Scientist: The target is a VOC domain-containing protein from Rikenellaceae, possibly just one domain of it: MRTFNHVGIILKEKMDGMIYVEPLKVHITDCSQSPNKIEFLYFEPDSPLPELVTSQGHIAYAVPNMEEAIKDAKVLFGPFDMGNMILSFVEEEGIAIEFNEFK

The starting nanobody, numbered sequentially along the chain, is: QVQLQESGGGLVQAGGSLRLSCAASGRGYTINYMGWFRQAPGKEREFVATIKWSDGTAYYTDSVKGRFTISRDNAKNTVYLQMNSLKPDDTAVYYCAAWVKLYSSTDPFNVKLYWGQGTQVTVSS

In silico complex, binder last:
């Protein structure tokens, strides 16, 4: 079971006020402030995330249980605990799907 | 603060096995996850496996499920990757990675990612 959380959109330039997520080498906007639930992302070249994620963006869903969400998935990255949530990226229909398990 | 020391790479024939090790040293942190990535020539680095440090739950990319096993030794701060039924497509530099929480971090994302130097695995046909 998954619930839509946000859409990630890749930028070619940083925006003012982005938050830097050092482990992923990415600058992001706060999607909770977006009426359309958009997370804008600007990636540094040395991000550990694969090109599918860093060049094409993603659709993100909240999940109640990460293990169940990814047990049969084509995992691209994770799971990893970011402090406030656990994340993973999987591939579905040729695009990146992010799962978030909030604590 | 965190140093990762990898070992166990080498040359092996298809169908063979290798065991990689990676020891984490240093102080001022706790380990959240450790894992393995690999990079084949001309390809981007890809996720292979990760293990949750607190309970030992293991996760794998599809291409290695059933063939690779990740495990850990908490006392030695060491993660292992047992690689069985190796294929030429598994040829890559394998990198250890550690997601750690630093004791004194005030960063709202207080997790840091550290990388090992890599160890070459070559699988001949």
């Amino acid at each position: 079971m998954r619930t839509f959380n946000h859409v990630g959109i890749i930028l070619k330039e940083k925006m003012d006020g982005m938050i830097y997520v050092e482990p992923l080498k990415v600058h992001i906007t706060d999607c909770s402030q977006s009426p359309n639930k958009i997370e804008f992302l600007y990636f540094e070249p040395d991000s550990p995330l694969p090109e599918l994620v860093t060049s094409q963006g993603h659709i993100a869903y909240a999940v109640p249980n990460m293990e169940e969400a990814i047990k049969d998935a084509k995992v691209l990255f994770g799971p990893f605990d970011m402090g406030n949530m656990i994340l993973s990226f999987v591939e579905e229909e040729g695009i990146a799907i992010e799962f978030n398990e909030f604590k | 603060q965190v140093q990762l020391q990898e070992s166990g790479g080498g040359l092996v024939q298809a169908g063979g096995s290798l065991r990689l090790s990676c020891a984490a040293s240093g102080r001022g942190y706790t380990i959240n996850y450790m894992g393995w990535f690999r990079q084949a020539p001309g390809k981007e680095r890809e996720f292979v496996a990760t293990i949750k440090w607190s309970d030992g739950t293991a996760y794998y990319t599809d291409s290695v499920k059933g063939r690779f096993t990740i495990s850990r030794d908490n006392a030695k701060n060491t993660v292992y990757l047992q690689m069985n039924s190796l294929k030429p497509d598994d040829t890559a530099v394998y990198y250890c990675a550690a997601w750690v929480k630093l004791y004194s971090s005030t960063d709202p994302f207080n997790v840091k990612l550290y990388w090992g130097q890599g160890t070459q695995v070559t699988v001949s046909s």

Colleague: Every structure and binding outcome here is a computed prediction, with nothing measured.

Scientist: What happens with Y33V and L113T together?

Colleague: They bring a large predicted loss. In the starting binder, Tyr33 in CDR1 lies against target Pro79, Phe80 and Asp81, while Leu113 in CDR3 meets target Pro23 and Pro48. Both replacements are smaller, but the variant has no reliable pose, and the pair cannot tell us which change matters.

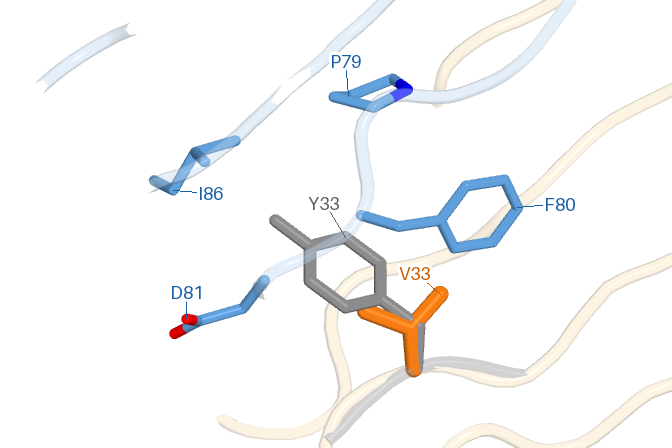
Y33V, overlaid on the earlier pose near Pro79, Phe80, Asp81 and Ile86, with the old side chain gray, the new one orange and target residues blue. Here and below, any dashes link polar atoms that lie close in one sampled model; some don't hold up in repeat predictions, and the text doesn't count them.

Scientist: How about T50A in CDR2?

Colleague: It is predicted to diminish binding. Thr50 touches target Phe80, whereas alanine makes no consistent contact. The binder's Phe47 also loses target Leu76 and Phe77. New backbone hydrogen bonds appear elsewhere, but apparently do not make up for the missing packing.

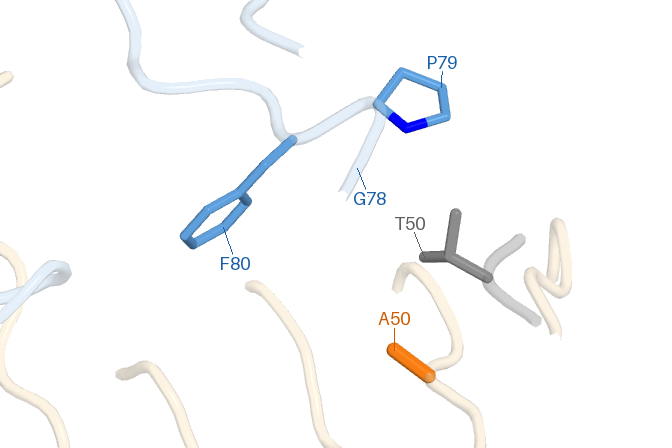
T50A beside target Gly78, Pro79 and Phe80.

Scientist: And L113T alone?

Colleague: The modelled interface deteriorates sharply, so this change is damaging even with Tyr33 intact. No dependable pose emerges. Threonine, shorter and more polar, probably cannot replace leucine against the target's nonpolar Pro23 and Pro48.

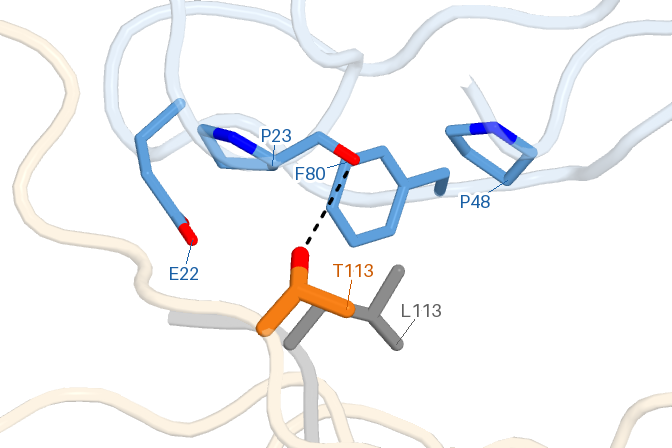
L113T with target Glu22, Pro23, Pro48 and Phe80.

Scientist: What does Y33F do?

Colleague: Predicted binding is about the same. Phenylalanine keeps target Phe80 and Asp81 while losing Pro79, which suggests the hydroxyl is dispensable. The working design keeps tyrosine.

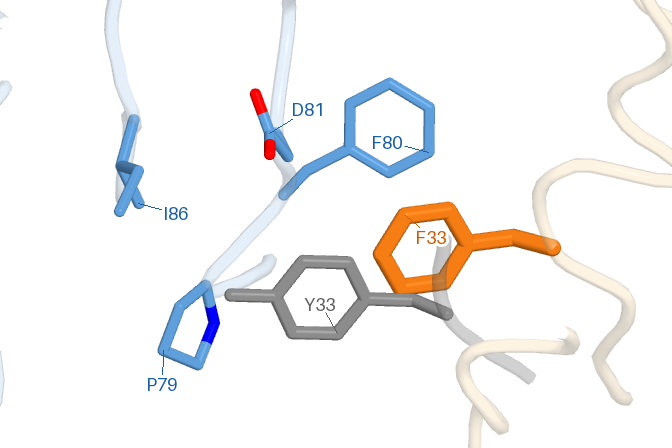
Y33F with target Pro79, Phe80, Asp81 and Ile86.

Scientist: Suppose CDR3 takes F109I and L113P.

Colleague: That is expected to reduce affinity greatly. Phe109 originally rests on target Ile19 and Val21, and the variant cannot be placed with confidence. Proline removes Leu113's packing side chain and constrains the backbone, a plausible cause, though the isoleucine may contribute.

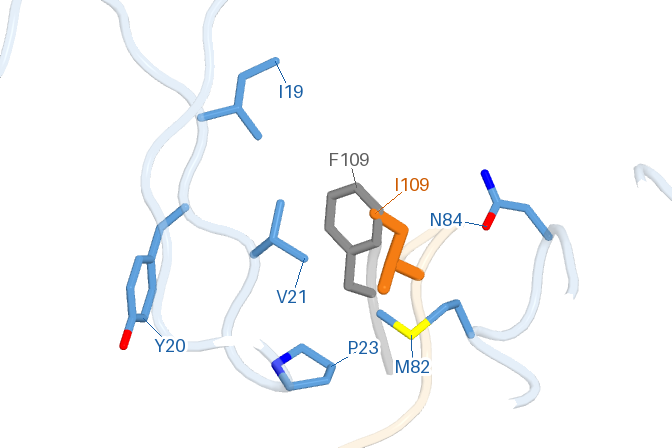
F109I near target Ile19, Val21, Met82 and Asn84.

Scientist: What about K112P, also in CDR3?

Colleague: It gives a large predicted loss. Lys112 only grazes target Glu22 and Pro23, so lost contacts explain little. The variant's pose is uncertain, but proline may distort the loop beside Leu113.

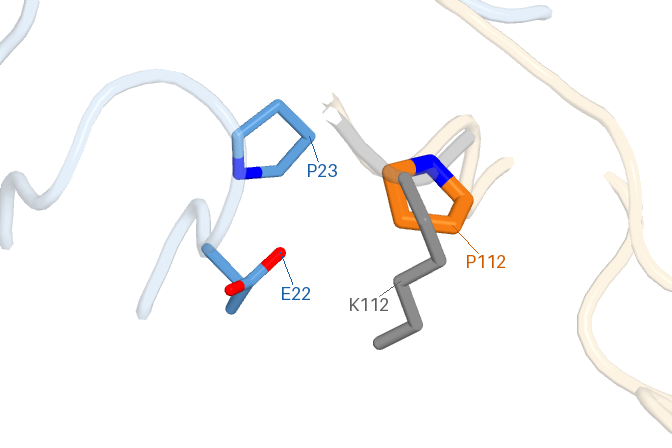
K112P, overlaid on the earlier pose near target Glu22 and Pro23.

Scientist: And L113W?

Colleague: It is predicted to diminish binding severely, with no trustworthy pose. Tryptophan is hydrophobic but much bulkier than leucine, so the site by target Pro23 and Pro48 seems to select for shape too.

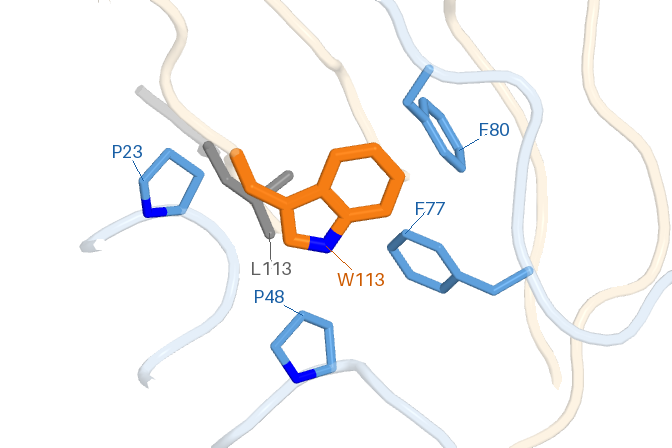
L113W among target Pro23, Pro48, Phe77 and Phe80.

Scientist: How does Y33R fare?

Colleague: The modelled interface deteriorates. Arginine could in principle pair with target Asp81, but no convincing pose appears. Since phenylalanine is tolerated, a flat ring against target Phe80 probably matters more here than charge.

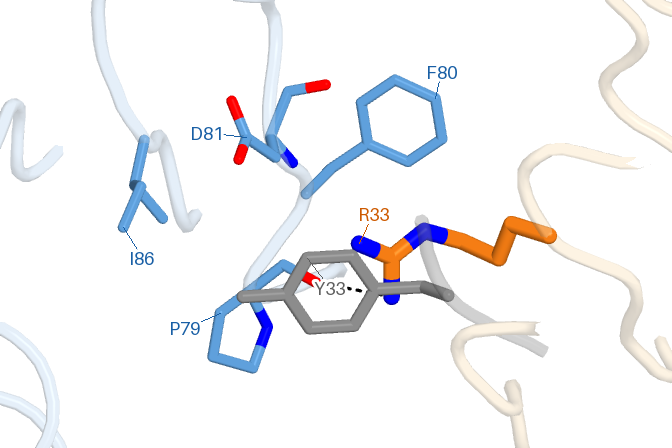
Y33R near target Pro79, Phe80, Asp81 and Ile86.

Scientist: What comes of N32T in CDR1?

Colleague: A large predicted gain, and this becomes the working design. Asn32 only brushes target Asp81, and threonine has no stable contact, so the effect looks indirect, perhaps through loop shape. The pose shifts: binder Tyr33 hydrogen-bonds to Asp81's backbone, binder Lys52 forms a salt bridge with its side chain, and binder Phe37 reaches target Pro48. Contacts with target Ile70 and Lys74 drop away.

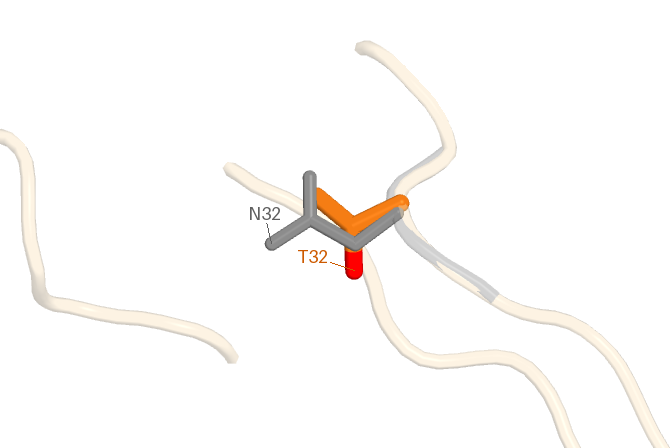
N32T, with the old binder overlaid on the new pose and no target residue close enough to draw.

Scientist: From there, what does V111Y in CDR3 do?

Colleague: It is expected to reduce affinity. Val111 sits against target Pro23, while tyrosine instead meets target Asp81, Met82 and Gly83. The binder moves, losing Tyr33's backbone hydrogen bond and Phe37's contact with target Pro48. The larger ring may cost more through displacement than it adds in packing.

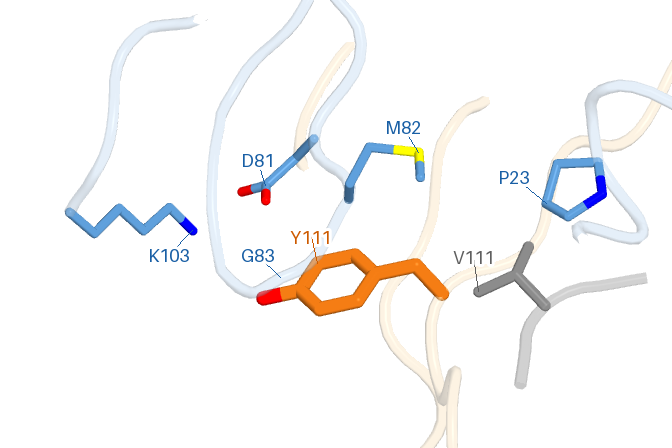
V111Y with target Pro23, Asp81, Met82 and Gly83.

Scientist: And Y33S with F109L?

Colleague: The predicted loss is large. Ser33 hardly reaches target Phe80 and lacks tyrosine's hydrogen bond to target Asp81, while Leu109 loses phenylalanine's contact with target Gly83. Removing the ring at 33 is a likely cause, though this variant does not isolate it.

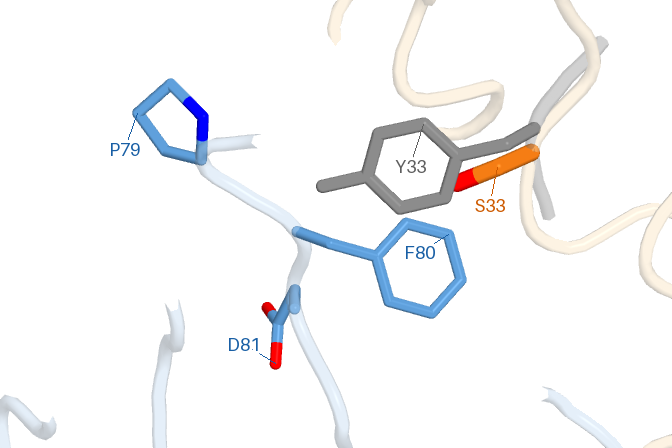
Y33S beside target Pro79, Phe80 and Asp81.

Scientist: What about F109W with L113I?

Colleague: Expected affinity is essentially unchanged, so neither is kept. The pose shifts, with Trp109 only skimming target Met82 and Asn84. Ile113 contacts target Pro23, where leucine in the working design meets target Lys25 and Pro48. Isoleucine preserves leucine's size and nonpolar character, which may explain why it is tolerated.

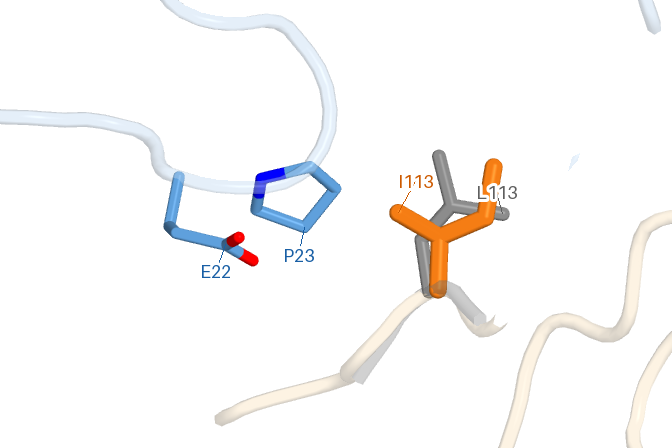
L113I near target Glu22 and Pro23, with the old binder overlaid on the new pose.

Scientist: How do D55S in CDR2 and Y103P in CDR3 turn out?

Colleague: The modelled interface improves, and both enter the working design. Neither position holds a steady target contact before or after, so their own contacts do not explain it, and neither change can take sole credit. The pose moves, bringing binder Tyr33 onto target Pro79, Phe37 onto target Phe80 and Phe47 onto target Val75. Both the hydrogen bond and the salt bridge to target Asp81 disappear.

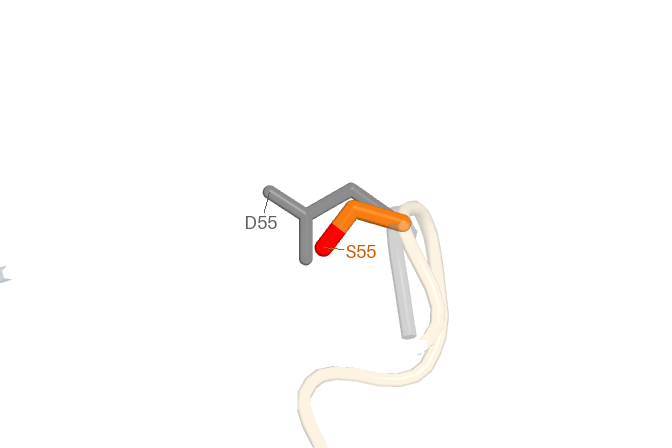
D55S, with the old binder overlaid on the new pose and no target residue near enough to show.

Scientist: And F109L with N110D in CDR3?

Colleague: Predicted binding stays about level, and the working design stands. Phe109's contact with target Val21 gives way to a glancing one from leucine to target Met82, and Asp110 loses asparagine's faint touch on target Gly83. The pose shifts again, recovering the bonds to target Asp81 while surrendering the packing just gained. The two arrangements seem comparable.

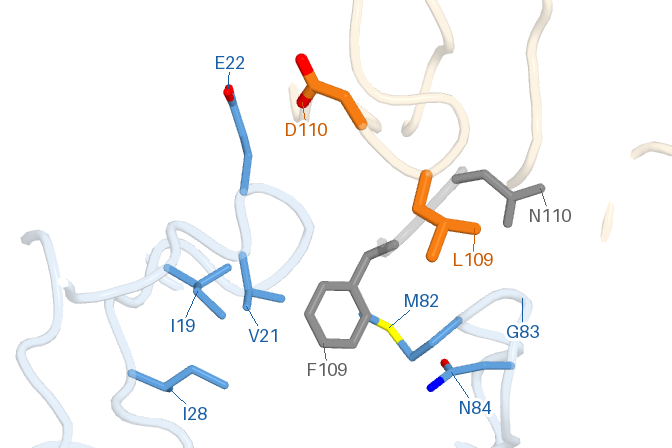
F109L and N110D near target Val21, Met82, Gly83 and Asn84.

Scientist: What happens with T57S in CDR2 and W99N in CDR3?

Colleague: The pair is predicted to boost binding, and both are carried forward. Position 57 only grazes target Glu67 either way. Trp99 lies against target Phe77, Phe80 and Met82, whereas Asn99 contacts Phe80 and Asp81 and hydrogen-bonds to Asp81's backbone. Binder Tyr33 gains target Ile86, and Phe109 trades target Val21 for Gly83 and Asn84. A compact polar residue may suit this exposed backbone, although the two changes are not separated.

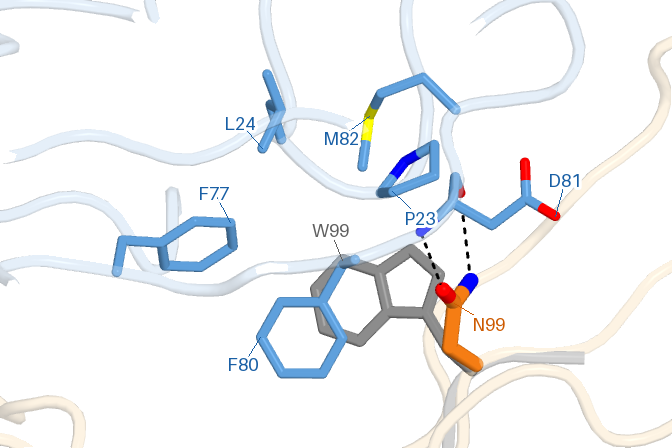
W99N with target Phe77, Phe80, Asp81 and Met82.

Scientist: What about N99D with F109H?

Colleague: The modelled interface holds steady, and neither is adopted. Asp99 retains asparagine's contacts and backbone hydrogen bond, despite sharing target Asp81's negative charge. His109 meets target Gly83 and Asn84 just as phenylalanine does. Similar shapes appear to suffice.

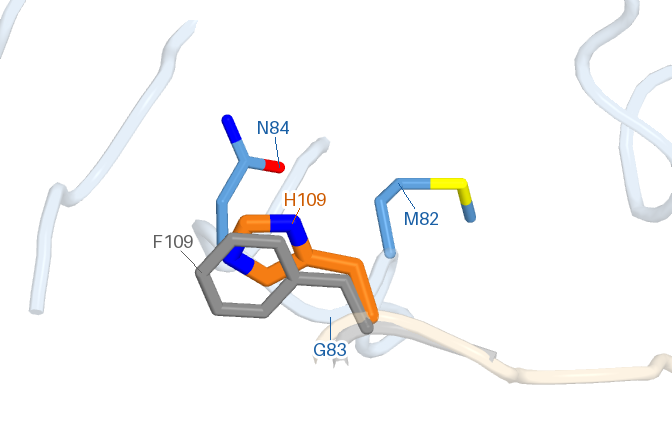
F109H beside target Met82, Gly83 and Asn84.

Scientist: Which design comes out best overall?

Colleague: The one carrying N32T, D55S, T57S, W99N and Y103P, with a confidently modelled interface and a large predicted gain over the start: QVQLQESGGGLVQAGGSLRLSCAASGRGYTITYMGWFRQAPGKEREFVATIKWSSGSAYYTDSVKGRFTISRDNAKNTVYLQMNSLKPDDTAVYYCAANVKLPSSTDPFNVKLYWGQGTQVTVSS

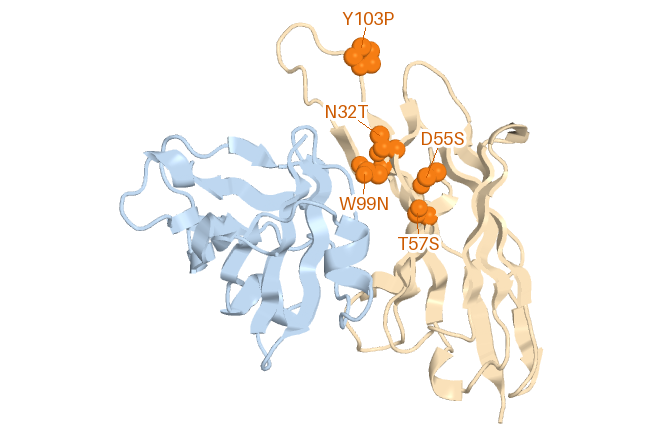
The final complex, with the target pale blue, the binder pale orange and side chains that differ from the start as orange spheres.

Scientist: So what does this target want from a binder?

Colleague: The predictions favor nonpolar packing along the target loop from Val75 to Asp81, centered on Phe80. Binder Tyr33, Phe37, Phe47, Thr50, Asn99 and Leu113 all meet that ring, though positions 37 and 47 remain untested. Position 33 prefers an aromatic side chain, and 50 prefers threonine to alanine. Position 113 suits a medium aliphatic residue against target Pro23, while 99 accommodates asparagine or aspartate bonding to the backbone of target Asp81.

Threonine at 32 is favored, apparently indirectly, as is Ser55 paired with Pro103. Position 109 looks permissive, accepting tryptophan, leucine or histidine in paired changes. The predictions argue against arginine at 33, tyrosine at 111, proline at 112, and threonine or tryptophan at 113. Small residues at 33 and proline at 113 also look risky, though they appear only alongside other changes.